Side-chain substitutions in a minibinder against a PepSY domain-containing protein

The surface that this binder covered was a set of β-strands and their adjoining loops, with exposed hydrophobic side chains lying among charged and polar ones. It belongs to a PepSY domain-containing protein from Selenomonadaceae, and the binder was a 71-residue miniprotein that met it with two helices. All the complexes were predicted, and every effect on binding was computed from those models rather than measured.

Target sequence: MTALVMVLFMGTALAAPRAMTVDDVAVAGIAPGNDLSYVRSIYGEPDSEKTIRIGNYNHPAYLVDYYGQGFVITYNIMEEGAWNPLVQTIESTNDALVMPSGIHVGMKIADVQQIFNNLKEQPSDKSGEKKYVSPLDGFGVTLSNGKEGIRFLVLQVDQKGIVQKILLTDKYADI

Starting binder: MSKKVEALFDLYFRILFAHDDASKEALEKVEGDEEAEEVVYEIMGFYYDKIEPVLNKIYRLAKRLKKEEEQ

Modelled complex:
Amino acid sequence: MTALVMVLFMGTALAAPRAMTVDDVAVAGIAPGNDLSYVRSIYGEPDSEKTIRIGNYNHPAYLVDYYGQGFVITYNIMEEGAWNPLVQTIESTNDALVMPSGIHVGMKIADVQQIFNNLKEQPSDKSGEKKYVSPLDGFGVTLSNGKEGIRFLVLQVDQKGIVQKILLTDKYADI
Amino acid sequence: MSKKVEALFDLYFRILFAHDDASKEALEKVEGDEEAEEVVYEIMGFYYDKIEPVLNKIYRLAKRLKKEEEQ
Repeated sequence: MTALVMVLFMGTALAAPRAMTVDDVAVAGIAPGNDLSYVRSIYGEPDSEKTIRIGNYNHPAYLVDYYGQGFVITYNIMEEGAWNPLVQTIESTNDALVMPSGIHVGMKIADVQQIFNNLKEQPSDKSGEKKYVSPLDGFGVTLSNGKEGIRFLVLQVDQKGIVQKILLTDKYADI
Repeated sequence: MSKKVEALFDLYFRILFAHDDASKEALEKVEGDEEAEEVVYEIMGFYYDKIEPVLNKIYRLAKRLKKEEEQ
């Protein structure tokens, strides 16, 4: 039994904070850049769905899928042939949904900072609420239209230091 | 990372988050009111057309300067 105890103890004692990687930008087995068919193969049809079209036909359009409580997936559907659009944004306010790192809603930000060392706090304009971004300069990704984008994590943290929302998102940066 | 690079990233994210948070909150609160929804969608369209391109320039500049400082 000594080896098992050593393994468990070493596992907990060796976890130093590290830089986030692009593979960490995922929750509940899905990530930005996954296609709709992949997401639906795991979670089935959403509980509800709506289309958001800002401005006019030249502006972005989005498909927003709602799964249970606090799991919202947004796809970019502006592109021609968007029968299998890509995930642009994932929002979780559900503490049962876990990132590959073990991070979930309900954790203290101080505990998250024991896992990742490259979270950057951003000032909040509301009652002590804060956002943390990682990585600050984003992960370079190639979007479905072949253009350059960035991928990053946002954690929304309340005045008690508790993670209230996990946001994973791709942004068009046209680098 | 220098103070100027940090300031550019801060500017980018403050504007990005303010717009995203305010527009999402507004849409949720006015849901079902067609006239109000249209006004919120209109400001979001303006942001996309006029603000976002400049905001993206700020972000690209911050990234380029950060990379130059690392050399």

In the starting model, helix 1 of the binder laid Phe9, Phe13 and Phe17 across a target patch that included Val133, Leu136, Phe152 and Val154, with salt bridges around it. Helix 2 reached from the target's Ile52 and Ile54 to the loop carrying its Asp137.

1. The first mutant carried Tyr41Val in helix 2, and the predicted effect was positive. The tyrosine had rested against the target's Ile52 and Ile54. Valine lay along Arg53, Ile54 and Gly55 instead, with a backbone-to-backbone hydrogen bond to Gly55. Further along the helix, the binder's Tyr48 and Asp49 left the target's His59 for Met78 and Tyr57 respectively, while in helix 1 Arg14 gained a salt bridge to the target's Asp125. A compact side chain probably let this target loop settle more comfortably against the helix. The mutant became the best design so far.

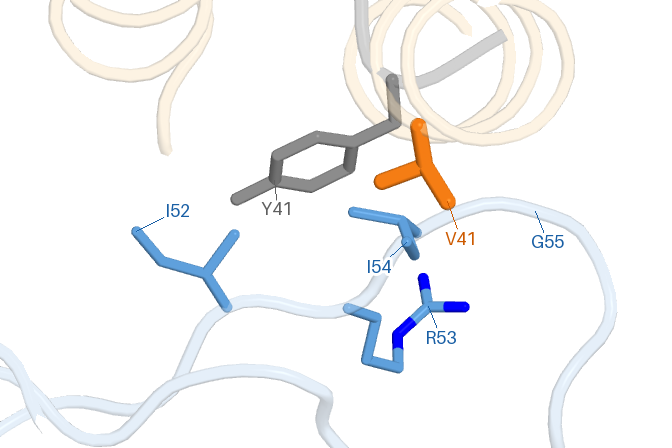
Tyr41Val, with the old side chain in gray, the new one in orange and target residues Ile52, Arg53, Ile54 and Gly55 in blue. In every panel, a dashed line is a polar contact in that particular model; the description keeps to bonds found in a majority of the models.

2. Asp49Val, added to that design, had a strongly negative predicted effect. The aspartate in helix 2 had been hydrogen-bonded to the target's Tyr57, whereas valine, which has no polar side-chain atoms, only grazed it. The binder's Arg14 also lost its salt bridge, although its Arg60 gained a hydrogen bond to the backbone of the target's Ala173. Depriving Tyr57 of a polar partner was the likeliest cost, and Asp49 stayed.

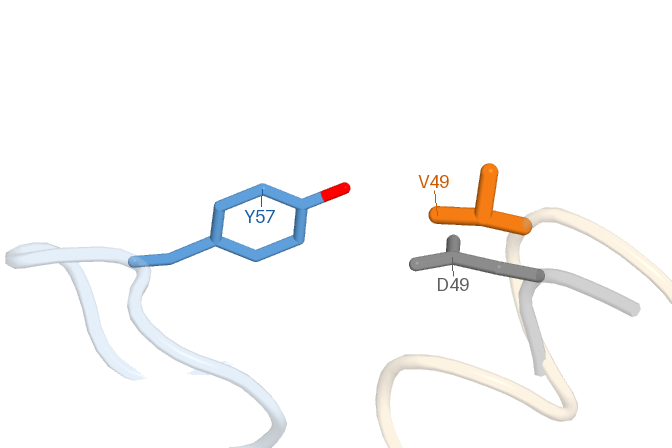
Asp49Val beside the target's Tyr57.

3. For Arg60Thr, later in helix 2, the predicted effect was negative. Arginine had reached the target's Ile175, but the much shorter threonine found no lasting partner. The binder's neighbouring Tyr59 lost a hydrogen bond to the backbone of the target's Leu136, and contacts made by Met1 and Asp10 of the binder disappeared too. The length of the arginine may have helped to seat this end of the helix, and it was retained.

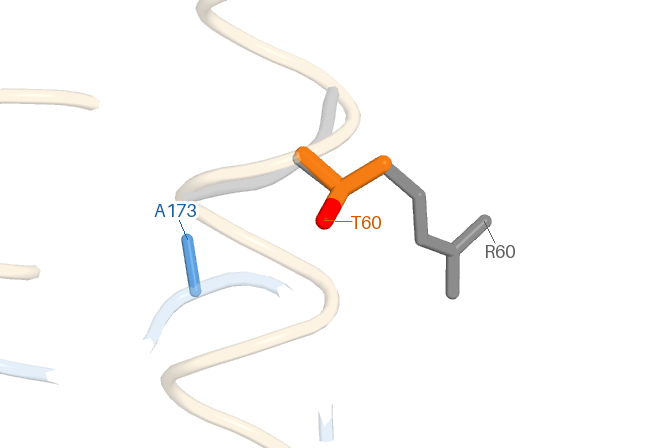
Arg60Thr near the target's Ala173, with the old binder superimposed on the new pose.

4. Phe17Ile in helix 1 was about neutral in the prediction. The ring had spanned the target's Gln122, Lys131, Val133 and Val154, and of these isoleucine kept only Val154. The rest of the binder traded contacts: Met1 and Arg14 lost interactions and Asp10 left the target's Pro123 to hydrogen-bond with Gln122, while the binder's Tyr12 and Leu16 came against the target's Phe152. Those gains may have offset the smaller footprint. With no clear advantage, the substitution was not carried forward.

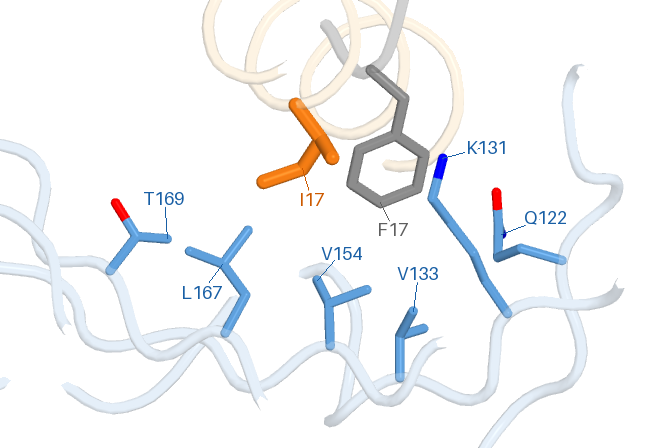
Phe17Ile among target residues Gln122, Lys131, Val133, Val154, Leu167 and Thr169.

5. Leu16Asn, at the adjacent position, gave a positive predicted effect. Leucine and asparagine both leaned on the target's Lys171, so the direct contact did not explain the gain, though an amide may suit the surroundings of a lysine better than a hydrocarbon does. Elsewhere, the binder's Asp10 exchanged the target's Pro123 for a hydrogen bond to Gln122, and the binder's Tyr12 and Phe13 picked up the target's Phe152 and Val154 respectively. Its Met1 and Phe17 parted from the target's Leu136 and Lys131. Helix 1 may have settled a little differently on the strands. This mutant, with Val41 and Asn16, became the best design so far.

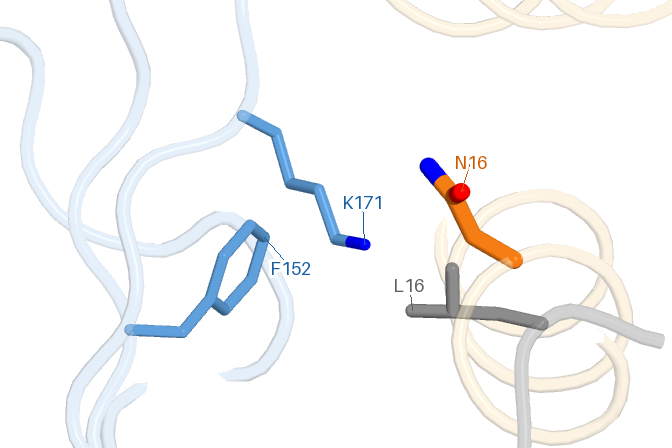
Leu16Asn with the target's Phe152 and Lys171.

6. On that background, the predicted effect of Phe13Asp was strongly negative. This helix 1 ring had occupied the middle of the hydrophobic patch, touching the target's Gln122, Val133, Leu136, Phe152 and Val154. Aspartate hydrogen-bonded to Gln122 and stayed against Leu136 and Phe152, but no longer reached the valines. The binder's Tyr59 also lost its hold on the target's Asp137. The new hydrogen bond was presumably poor compensation for removing a ring and placing a charge against nonpolar side chains, and Phe13 was kept.

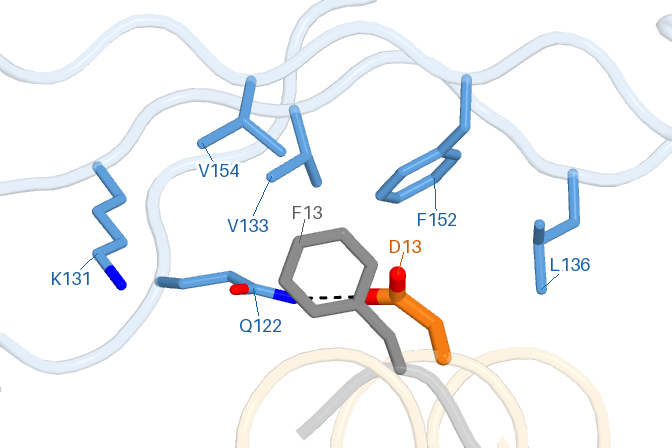
Phe13Asp surrounded by target residues Gln122, Lys131, Val133, Leu136, Phe152 and Val154.

7. Phe13Trp put a larger aromatic at the same site, with a negative predicted effect. Tryptophan hydrogen-bonded to the backbone of the target's Leu136 and lay against Leu136, Ile150, Phe152 and Lys171, giving up Gln122, Val133 and Val154. Both replacements had thus gained a hydrogen bond while losing the valines, which suggested that the fit of the phenyl ring mattered more than an added polar contact. Phenylalanine again remained.

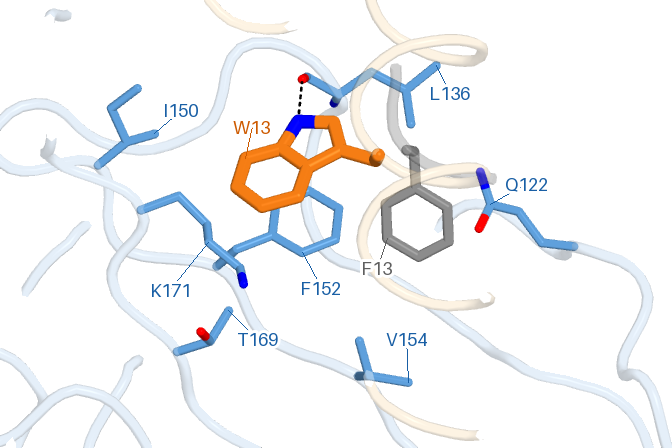
Phe13Trp with target residues Gln122, Leu136, Ile150, Phe152, Val154, Thr169 and Lys171.

8. The prediction for Arg14Ser in helix 1 was negative. In the best design so far, arginine lay against the target's Pro123, while serine made no consistent contact. The binder's Tyr12, Phe13 and Asn16 all lost contacts, despite gains at its Glu6 and Phe17. The long aliphatic stem of arginine probably gave the proline ring a surface that serine could not offer, and the substitution was dropped.

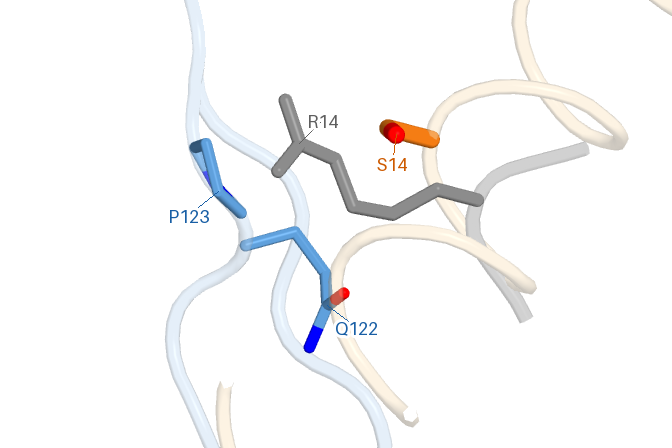
Arg14Ser next to the target's Gln122 and Pro123.

9. Tyr59Phe removed a hydroxyl from helix 2, and its predicted effect was negative. Tyrosine had hydrogen-bonded to the backbone of the target's Asp137 while resting against Asp137, Ile150 and Ile175. Phenylalanine still touched Asp137 and Ile150, but lost the hydrogen bond and Ile175. Among more distant changes, the salt bridge from the binder's Glu6 to the target's Lys120 disappeared. The hydroxyl seemed to fasten the ring to the target loop, and Tyr59 stayed.

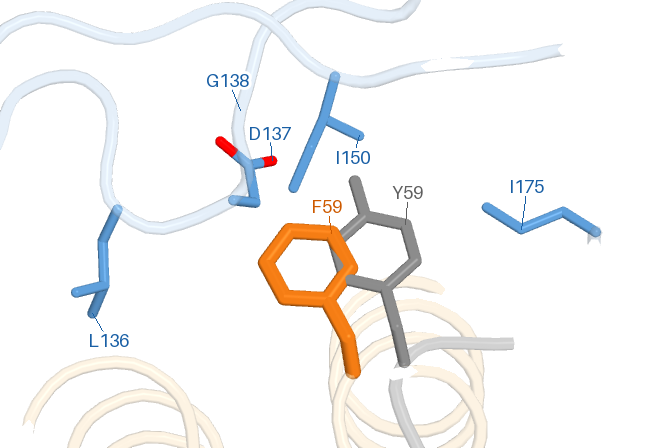
Tyr59Phe with target residues Leu136, Asp137, Gly138, Ile150 and Ile175.

10. Val41Tyr restored the starting residue while keeping Asn16, and the predicted effect was large and negative. Tyrosine returned to the target's Ile52 and Ile54, giving up the close fit along Arg53 and Gly55, and the binder's Asp49 lost its grip on the target's Tyr57. The backbone hydrogen bond to Gly55 survived, so that bond alone could not account for the advantage of valine. More likely, the small side chain allowed a loop arrangement that also brought Tyr57 to the aspartate. Val41 was retained.

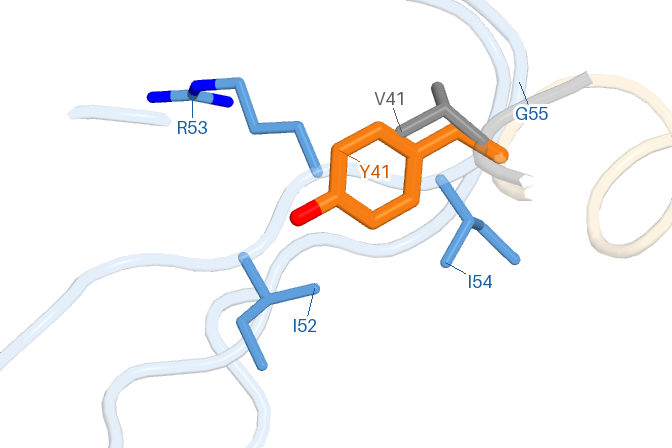
Val41Tyr against the target's Ile52, Arg53, Ile54 and Gly55.

11. Asp49Met came out negative in the prediction. Aspartate had both touched and hydrogen-bonded to the target's Tyr57, while methionine made only glancing contact, and nothing changed elsewhere. Since a short branched side chain and a long flexible one had now both fared worse here, the missing polar interaction was a more plausible cause than size. The best design so far kept Asp49.

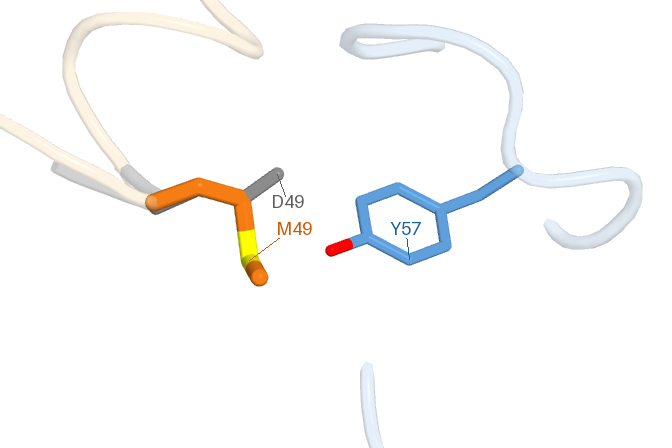
Asp49Met beside the target's Tyr57.

12. With Arg14Gly, the predicted effect was negative. The contact with the target's Pro123 vanished, the binder's Phe13 drew away from the target's Gln122 and Val154, and Asn16 of the binder left the target's Lys171. Glycine can destabilize a helix, but serine had caused similar losses, so the absence of the long side chain was the simpler reading of both mutants. Arg14 remained.

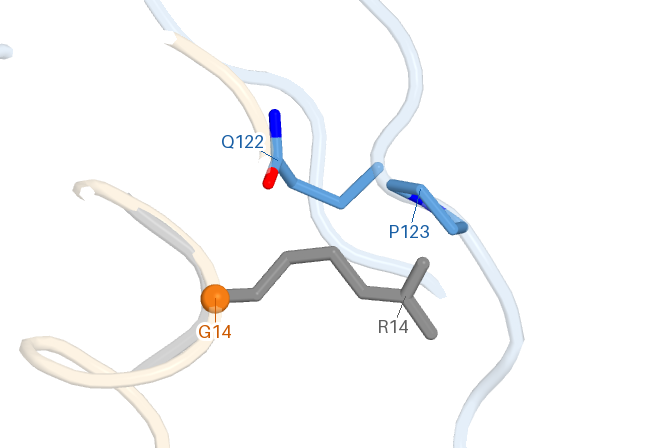
Arg14Gly with the target's Gln122 and Pro123.

13. A negative predicted effect followed Phe9Ile, early in helix 1. Both side chains lay against the target's Leu136 and Asp137, and no other contact changed, leaving the result unexplained by contacts alone. A flat ring may cover this loop better, or β-branched isoleucine may sit less easily in the helix. The substitution was not kept.

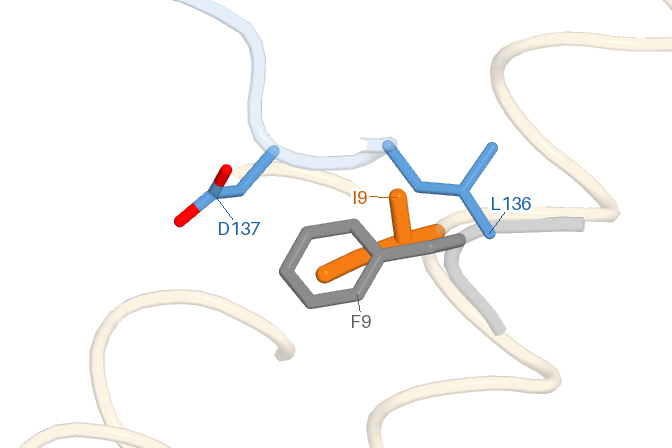
Phe9Ile at the target's Leu136 and Asp137.

14. Tyr48His in helix 2 was predicted to have a negative effect. Histidine kept the same target partners, Ile54 and Met78, but its smaller, more polar ring was probably a poorer match for those hydrophobic side chains. Helix 1 contacts also shifted, with losses at the binder's Tyr12 and Phe13 and gains at its Glu6 and Phe17, so the cost may not have been wholly local. Tyr48 stayed.

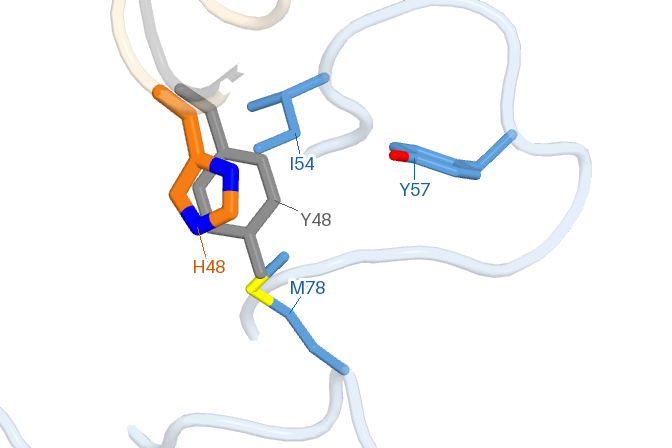
Tyr48His with target residues Ile54, Tyr57 and Met78.

15. Leu27Ile exchanged one isomer for another in helix 1, and the predicted effect was negative. Leucine had touched the target's Ile52, whereas isoleucine did not reliably meet the target, and the other contacts were unchanged. Moving the branch closer to the backbone apparently left the side chain poorly shaped to reach Ile52. Leu27 was retained.

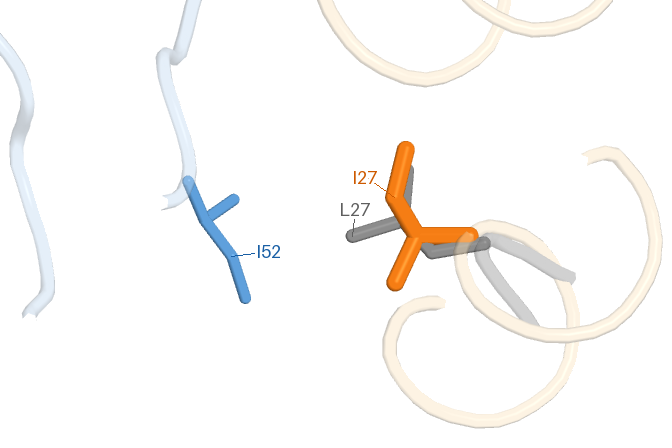
Leu27Ile near the target's Ile52.

The best design overall was the fifth mutant, Tyr41Val + Leu16Asn relative to the starting binder. It was predicted to bind better than the start, and its interface was modelled with confidence.

Final binder: MSKKVEALFDLYFRINFAHDDASKEALEKVEGDEEAEEVVVEIMGFYYDKIEPVLNKIYRLAKRLKKEEEQ

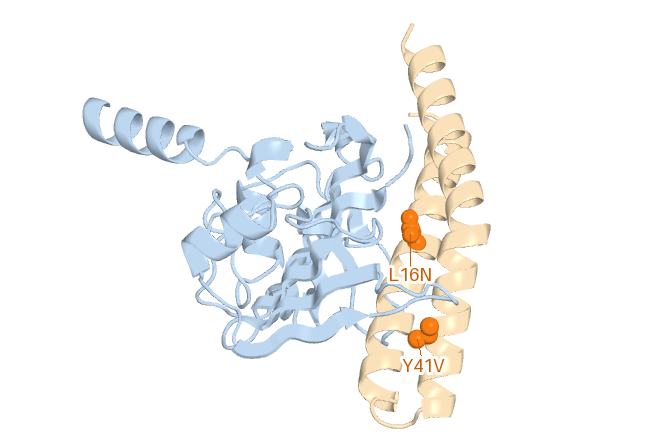
The whole final complex, with the target in pale blue, the binder in pale orange and the side chains from Tyr41Val + Leu16Asn as orange spheres.

For this target, the predictions favored an aromatic face on helix 1. At its centre was Phe13, covering the target's Val133, Leu136, Phe152 and Val154, where tryptophan was worse and aspartate far worse. Around it they preferred phenylalanine at binder position 9, a long arginine at 14, polar asparagine at 16 and leucine at 27, while position 17 accepted isoleucine as well as phenylalanine. Salt bridges from the binder's Glu6, Asp20, Asp21, Lys24, Lys63 and Lys66 completed the modelled interface, though those residues were never varied.

On helix 2, the predictions favored compact valine at 41 against the target's Arg53 to Gly55 loop, tyrosine at 48 over its Ile54 and Met78, and a hydrogen-bonding aspartate at 49 for its Tyr57. They also favored the binder's Tyr59, with its hydroxyl on the target's backbone, and arginine at 60. They argued against shortening either tested arginine and, most strongly, against aspartate at 13, bulky tyrosine at 41 and nonpolar valine at 49.